Engineer: Which surface of the target does this nanobody cover? The target is a nuclear transport factor 2 family protein from Streptomycetaceae.

Target sequence: MPTEEHMRAAMQKYLDALNALDVVGALALFGQGSTVEDPVGSGVAPAIERLPEMFGQIPDGATFVLDTPIRTSHGNAAAMAFTTRVILDGEPIEVRAVDVMEFDDEGWITHMNAYTGPSDVIRGR

Starting nanobody: DVQLVESGGGLVQAGGSLGLSCAASGTIDTILQSGWYRQAPGKQREMVATSRVGDRIYYADSAKGRFTISRDNAKNTVYLQMNSLKPEDTAVYYCNYIVLGRGFKVENYWGQGTQVTVSS

A model of the two together, with the target as the first chain:
């Protein structure tokens, strides 16, 4: 079973990879056959396919900032709430999300759900 | 385009060994995963061993302790050393590369397959 310290570090590394546009570093956190649903409602896909697609859609200059400390659990799962900030065509846009990751006993991510709905997109701030 | 060249299959008696290799040629940006799958007659293709980014290696339960995957990054080649072979290992073995191309496009390449036959 992964420790809380391991899960917290893995979540932080994923956030760092988003900020660095480092899809290889992000994928290194995921196990064989791992999956992603991002956002929840879009369907489950293999992480090795979905993460490159997601990272390729990140606008230049986007930043990903934690809203609260990363939350671990009594089990093999952890969550983080964060805000993505970007300026598109001169307009500031913020997108709020919560990522929940499940881990296997060796500490690799087996599944990620990302929760962000239409109301989580905030324009003009 | 990437081309895969597999070699090393053949006929071997139970308890014997075979080494498979798969060389990737062409323009290769970043290898996300490489590995070996097999398909026996009447069965679905199954993972045997993979090598992923982050220096991680995975084996199917049927392969653990008997098979070893390795790679030579300078030659873009992945190997599968198969020891203590059993008749149940008889299958066509396929190499697989998953490559990160330009623009974060994922490309999935499969070899033509090489037959491994283990006689009892």
């Amino acid at each position: 079973m992964p420790t809380e310290e391991h899960m917290r570090a893995a979540m932080q590394k994923y956030l760092d990879a988003l900020n660095a546009l480092d899809v290889v570093g992000a994928l290194a956190l995921f196990g064989q056959g791992s999956t992603v649903e991002d956002p929840v409602g879009s369907g489950v896909a293999p992480a090795i396919e979905r993460l490159p697609e997601m990272f390729g859609q990140i606008p230049d200059g986007a930043t990903f900032v934690l809203d609260t400390p990363i939350r671990t659990s009594h089990g093999n799962a952890a969550a983080m709430a964060f805000t993505t900030r970007v300026i598109l065509d001169g307009e500031p846009i913020e997108v709020r999300a919560v990522d929940v990751m499940e881990f296997d006993d060796e500490g690799w991510i087996t599944h990620m759900n990302a929760y962000t709905g239409p109301s989580d997109v905030i324009r003009g701030r | 385009d990437v081309q895969l060249v597999e070699s090393g299959g053949g006929l071997v008696q139970a308890g014997g060994s075979l080494g498979l290799s798969c060389a990737a040629s062409g323009t290769i940006d970043t290898i996300l995963q490489s590995g070996w799958y097999r398909q026996a007659p009447g069965k679905q293709r199954e993972m045997v061993a993979t090598s992923r980014v982050g220096d991680r290696i995975y084996y199917a339960d049927s392969a653990k302790g008997r098979f070893t995957i390795s790679r030579d990054n300078a030659k873009n080649t992945v190997y599968l050393q198969m020891n203590s072979l059993k008749p149940e290992d008889t299958a066509v073995y396929y190499c697989n590369y998953i490559v990160l191309g330009r623009g974060f496009k994922v490309e999935n390449y499969w070899g033509q397959g090489t037959q491994v036959t283990v006689s009892s």

Analyst: It covers a largely hydrophobic helical patch, including target Val23, Val24, Leu27, Ile48, Pro52 and Phe55, plus the loop from Phe30 to Gln32 and nearby Trp108. Numbering is sequential along each chain, not an antibody scheme. All structures and outcomes here are computed predictions, untested by experiment.

Engineer: How do you rate binder mutations Gln33 to Met, Ile98 to Val and Phe104 to His?

Analyst: Most likely very harmful. Gln33 and Ile98 originally touch target Ile48, while Phe104 lies against target Leu21, Val23, Pro52, Phe55 and Gly56. The mutant has no reliable placement. Histidine may be too polar for that patch, but its effect isn't isolated.

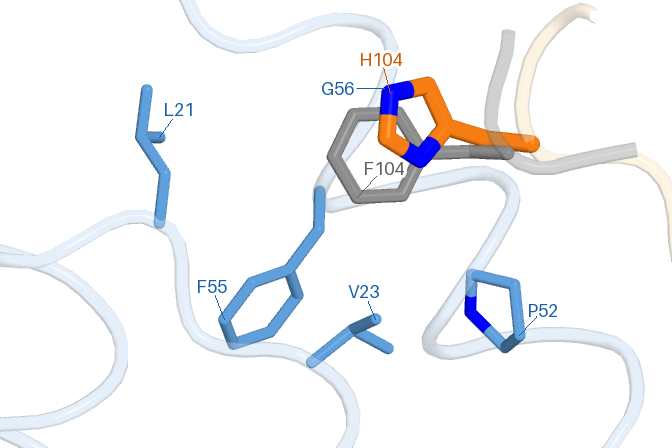
Binder Phe104 to His beside target Val23, Pro52 and Phe55, with the old side chain gray, the new one orange and target residues blue. These views use one predicted model apiece and draw its polar contacts as dashes; the description keeps to bonds found in a majority of the models.

Engineer: Are Gln33 to Arg, Val53 to Ala and Ile98 to Leu harmful or helpful to the complex?

Analyst: Very harmful, by prediction. Arg33 and Leu98 still reach target Ile48, but Ala53 loses valine's contacts with target Val24 and Leu27, probably because it is too short. Binder Leu32 also leaves target Leu27, and binder Thr50 loses its hydrogen bond to target Gln32.

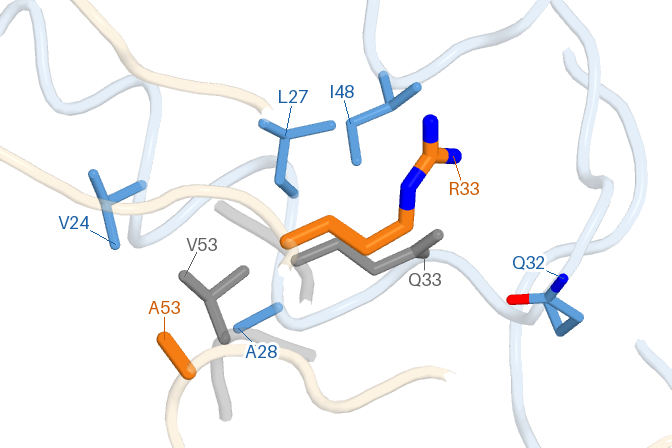
Binder Val53 to Ala and Gln33 to Arg, with target Val24, Leu27 and Ile48.

Engineer: Are Arg56 to Lys, Tyr58 to Phe and Val106 to Ile likely to make the binder stickier?

Analyst: No, it is predicted to be far less sticky. All three keep their packing, but Arg56's hydrogen bonds to the target backbone at Ala28 and Phe30 disappear, as does Tyr58's at Gln32. Lysine keeps the charge but apparently cannot reproduce arginine's bonding geometry.

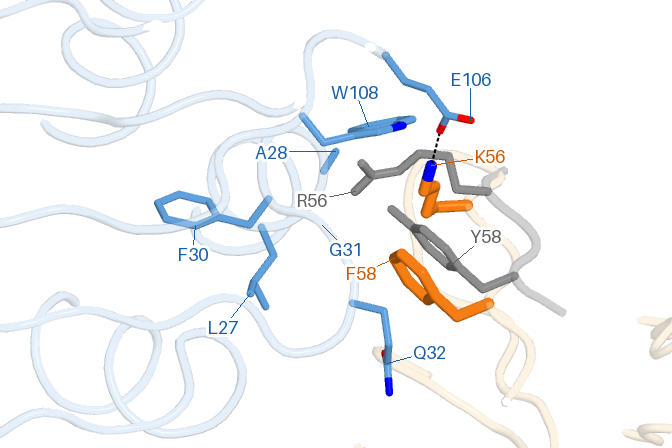
Binder Tyr58 to Phe and Arg56 to Lys, with target Ala28, Phe30, Gln32 and Trp108.

Engineer: How would you rate Thr50 to His, Arg52 to Trp and Phe104 to Val?

Analyst: Most likely neutral, so the starting design stays. His50 loses the hydrogen bond to target Gln32, and Val104 reaches only target Pro52. Trp52 may compensate: it keeps arginine's bond to the target Phe30 backbone and adds packing along that loop and against target Ile48.

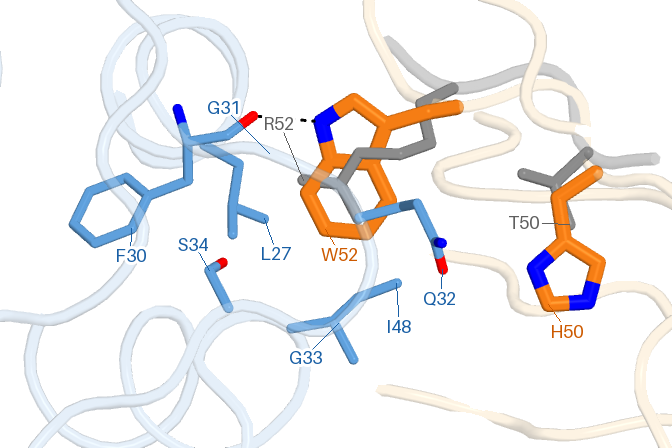
Binder Arg52 to Trp and Thr50 to His, with target Phe30, Gln32 and Ile48.

Engineer: Do Ser34 to Met, Arg52 to Met and Phe104 to Tyr harm or help?

Analyst: Neither; the prediction is roughly neutral. Met52 trades arginine's bonds to the target backbone for packing against Gly31 and Gln32, suggesting those bonds are replaceable. Tyr104 covers most of phenylalanine's patch, and binder position 34 makes no steady contact either way.

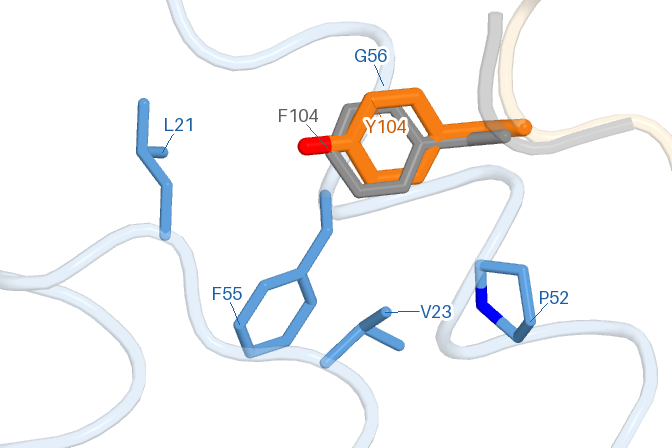
Binder Phe104 to Tyr, with target Val23, Pro52 and Phe55.

Engineer: Would Gln33 to Glu, Arg56 to Met and Ile98 to Leu make it stickier?

Analyst: No, expect much weaker binding, with no dependable docking. Methionine's side chain cannot replace Arg56's hydrogen bonds to the target backbone, and Glu33 would put a charge beside target Ile48. Either could contribute.

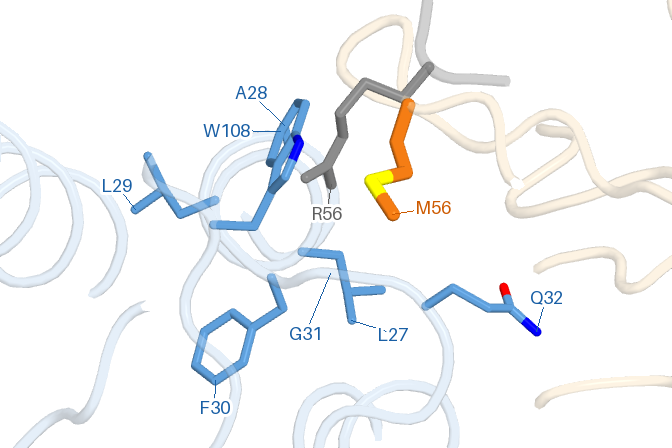
Binder Arg56 to Met, with target Ala28, Phe30 and Trp108.

Engineer: Rate Leu32 to Ile, Val53 to Thr and Phe104 to Glu.

Analyst: Most likely very harmful, and the mutant's placement is uncertain. The original residues all meet hydrophobic target side chains. Threonine adds polarity near target Val24 and Leu27, and burying glutamate against target Val23 and Phe55 is probably costly.

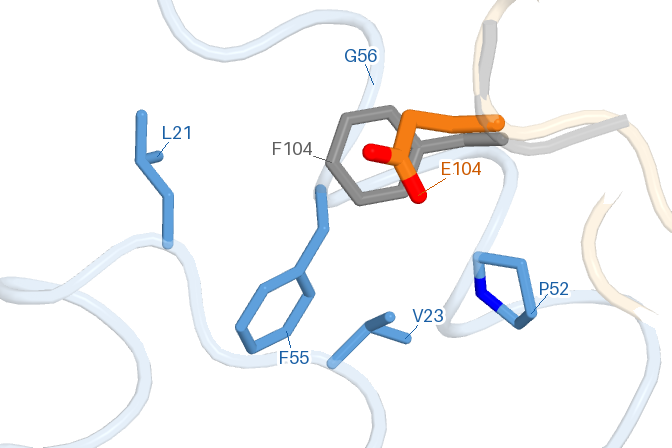
Binder Phe104 to Glu, with target Val23, Pro52 and Phe55.

Engineer: Are Leu32 to Arg, Tyr58 to Phe and Val106 to Leu harmful or helpful?

Analyst: Predicted to be very harmful, with no convincing bound arrangement. Binder Leu32 normally rests against target Leu27 and Ile48, where a long, charged arginine plausibly fits poorly. Reshaping the contact between binder Val106 and target Pro52 could also matter.

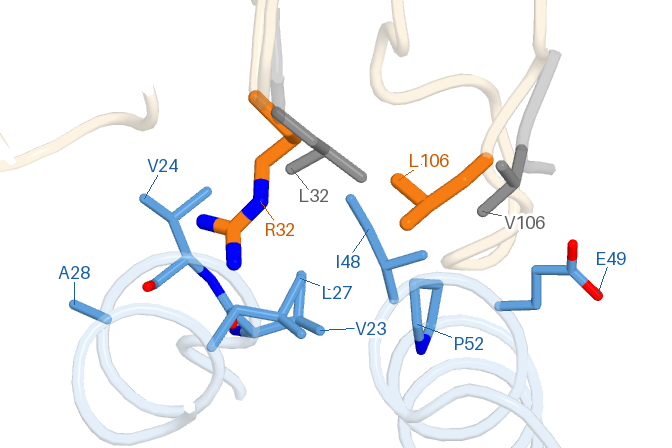
Binder Leu32 to Arg and Val106 to Leu, overlaid on the earlier pose, with target Leu27, Ile48 and Pro52.

Engineer: Are Arg52 to His, Phe104 to Tyr and Glu107 to Tyr likely to make it stickier?

Analyst: Yes, it is predicted to be stickier, and all three carry forward into the best design so far. Tyr104 keeps most of the ring's packing and hydrogen-bonds to the target Leu21 backbone. His52 retains the backbone bond to target Phe30 but not Leu27, while binder position 107 still has no steady contact. The new bond may help, though no mutation can be credited alone.

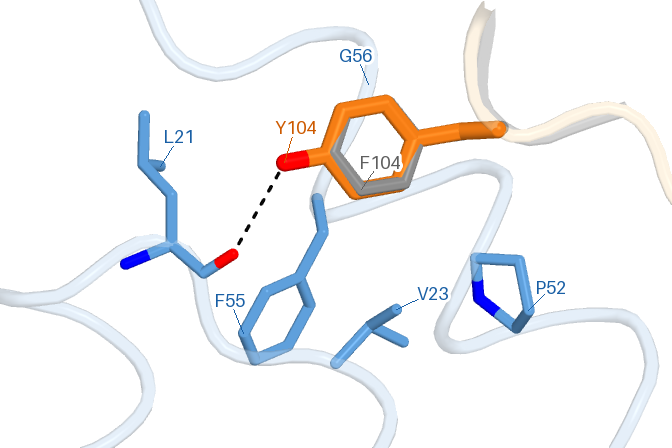
Binder Phe104 to Tyr, with target Leu21, Val23 and Phe55.

Engineer: Against that design, how do Asp29 to Asn, His52 to Met and Tyr58 to Asn rate?

Analyst: Harmful, most likely. Met52 loses the bond to target Phe30 and only grazes the surface. Asn58 still touches target Gln32 but drops the bond to its backbone, and binder position 29 stays off the interface. A looser hold on the loop may explain it.

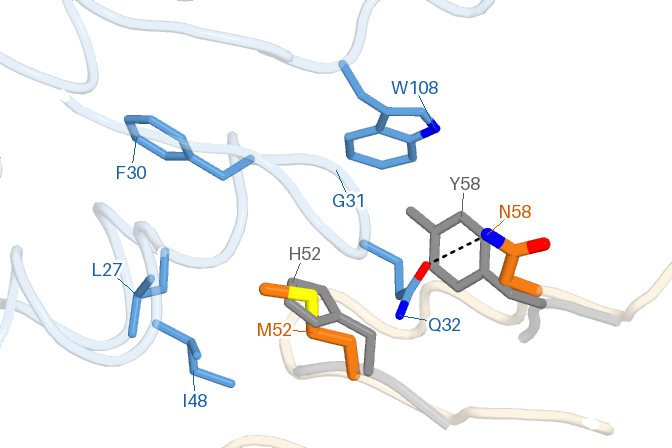
Binder His52 to Met and Tyr58 to Asn, with target Phe30, Gly31 and Gln32.

Engineer: Do His52 to Gln, Tyr58 to Phe and Ile98 to Tyr harm or help the complex?

Analyst: They are predicted to harm it. Backbone bonds to target Phe30 and Gln32 go, yet Gln52 bonds to target Gln32, Phe58 reaches target Trp108, and Tyr98 adds a bond to target Glu49. The contacts don't clearly explain the decline.

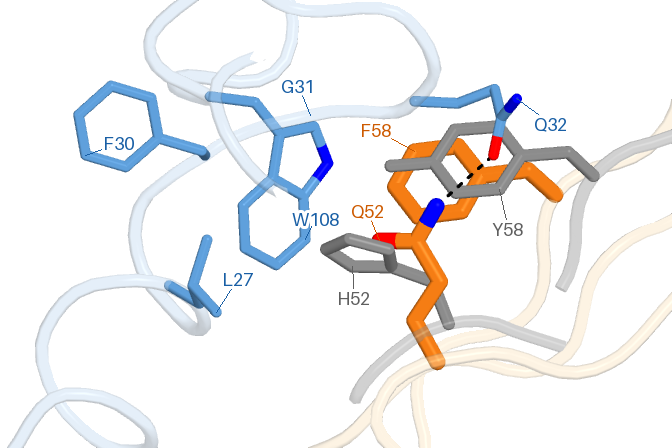
Binder Tyr58 to Phe and His52 to Gln, with target Phe30, Gln32 and Trp108.

Engineer: Would Thr50 to Lys, Val53 to Leu and Val106 to Pro make it stickier?

Analyst: No, expect it to be far less sticky, with no trustworthy placement. Lysine and leucine may crowd target Gln32 and Leu27, respectively, while proline could distort the binder's CDR3 loop where valine meets target Pro52.

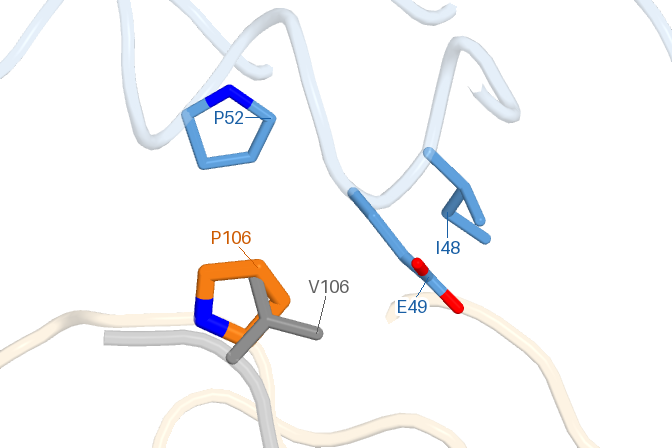
Binder Val106 to Pro, overlaid on the earlier pose, with target Ile48, Glu49 and Pro52.

Engineer: What is your rating for Arg56 to Phe, Leu100 to Glu and Tyr104 to His?

Analyst: Very harmful, most likely; no reliable complex emerges. Phenylalanine cannot supply Arg56's hydrogen bonds, glutamate puts a charge where leucine touches target Pro52, and histidine offers target Val23 and Phe55 a smaller, more polar ring. Any of these might be responsible.

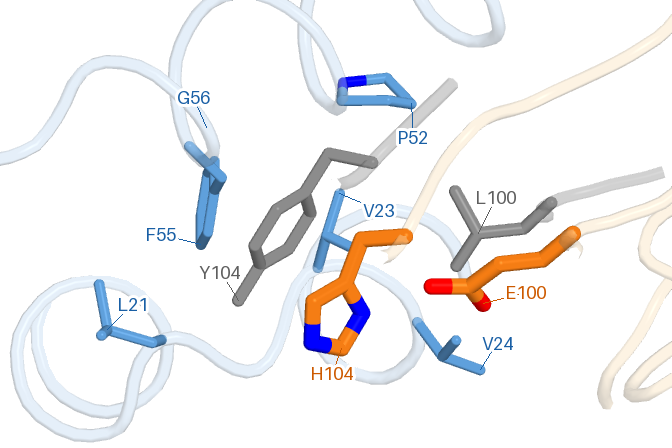
Binder Tyr104 to His and Leu100 to Glu, overlaid on the earlier pose, with target Val23, Pro52 and Phe55.

Engineer: Are Thr50 to Tyr, Tyr104 to Phe and Val106 to Trp harmful or helpful?

Analyst: Very harmful in the prediction. Tyr50 settles against target Gln32 and Trp106 adds target Glu49, but Phe104 loses the bond to target Leu21 and contact with target Pro52. The added bulk may shift that ring out of place.

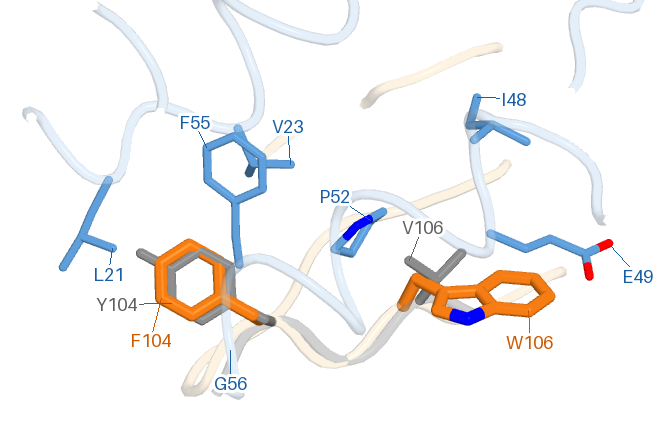
Binder Tyr104 to Phe and Val106 to Trp, with target Leu21, Glu49 and Pro52.

Engineer: Is it likely to be stickier with Leu32 to Ile, Leu100 to Phe and Tyr104 to Phe?

Analyst: No, predicted binding is much weaker. Ile32 keeps leucine's partners, but Phe100 moves from target Pro52 to Val23 and Val24. Phe104 loses target Pro52 and the Leu21 bond, and binder Arg56 loses its bond to target Ala28. Partly uncovering target Pro52 may contribute.

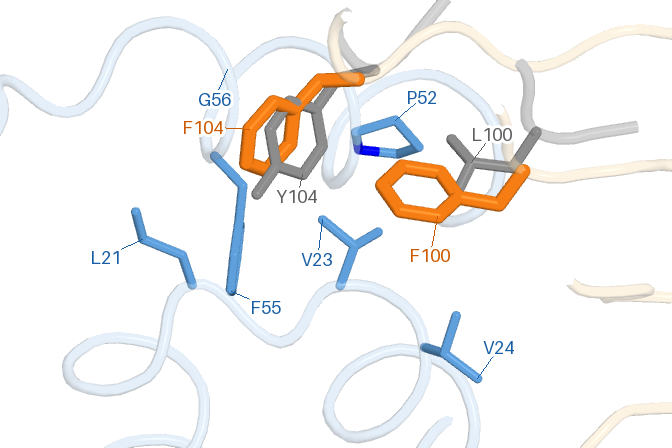
Binder Tyr104 to Phe and Leu100 to Phe, with target Val23, Val24 and Pro52.

Engineer: Rate Ile98 to Val, Leu100 to Tyr and Tyr104 to Val.

Analyst: Most likely very harmful, leaving the binding position unresolved. The valines offer less surface to target Ile48 and Phe55, and tyrosine may crowd target Pro52. Val104 also appears in a neutral mutant, so context probably matters.

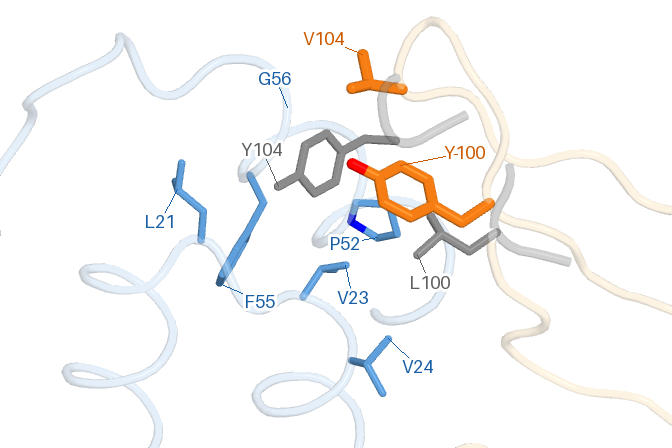
Binder Tyr104 to Val and Leu100 to Tyr, with target Val23, Pro52 and Phe55.

Engineer: Do Ser34 to Val, His52 to Met and Tyr58 to Phe harm or help?

Analyst: They are predicted to help, and all three join the best design so far. Met52 and Phe58 give up bonds to the target backbone but lie against its Gly31 and Gln32, with Phe58 also reaching target Trp108. In the binder framework, Tyr37 now hydrogen-bonds to target Gln32 and Met47 presses against it. Val34, like serine, makes no steady contact. Since Met52 and Phe58 each appear in poorer mutants, their pairing or indirect support from Val34 may matter.

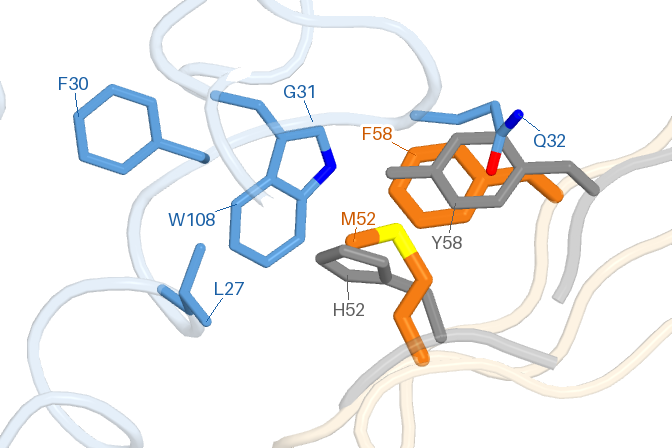
Binder Tyr58 to Phe and His52 to Met, with target Gly31, Gln32 and Trp108.

Engineer: Would Val34 to Met, Asp55 to Gly and Gly103 to Tyr make that design stickier?

Analyst: No, expect it to be far less sticky. None of these positions steadily touches the target before or after, yet binder Tyr37 and Met47 both lose target Gln32. That suggests an indirect change in the binder's shape, whose source the contacts don't reveal.

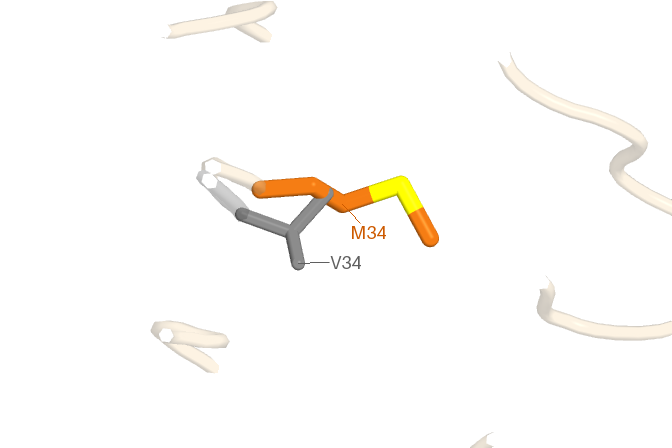
Binder Val34 to Met, with no target residue close enough to draw.

Engineer: Which design is best overall?

Analyst: The one carrying Ser34 to Val, Arg52 to Met, Tyr58 to Phe, Phe104 to Tyr and Glu107 to Tyr. It is predicted to be far better than the start, with a confidently modelled interface.

Its sequence: DVQLVESGGGLVQAGGSLGLSCAASGTIDTILQVGWYRQAPGKQREMVATSMVGDRIFYADSAKGRFTISRDNAKNTVYLQMNSLKPEDTAVYYCNYIVLGRGYKVYNYWGQGTQVTVSS

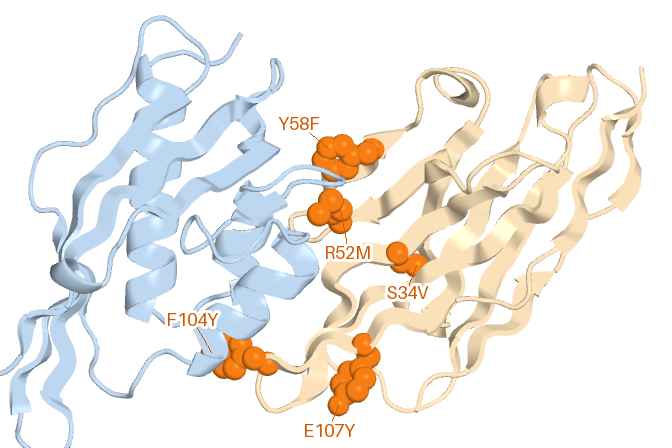
The whole final complex, with the target pale blue, the binder pale orange and side chains that differ from the start as orange spheres.

Engineer: What does this target want from a binder?

Analyst: The predictions favor moderately sized hydrophobic side chains over the helices: binder Leu32 and Val53 around target Leu27, binder Ile98 alongside Gln33 at target Ile48, and binder Leu100 and Val106 at target Pro52. At binder position 104 they favor tyrosine, whose ring covers target Val23, Pro52 and Phe55 while its hydroxyl can reach the Leu21 backbone.

At the target loop, they favor binder Arg56 for backbone hydrogen bonds, Met52 and Phe58 for packing when Val34 accompanies them, and binder Tyr37, Met47 and Thr50 surrounding target Gln32. They disfavor mutants that replace Arg56, put charges on the hydrophobic patch, or enlarge Leu100 or Val106. Because the mutations always come in groups, each single-position preference remains an inference.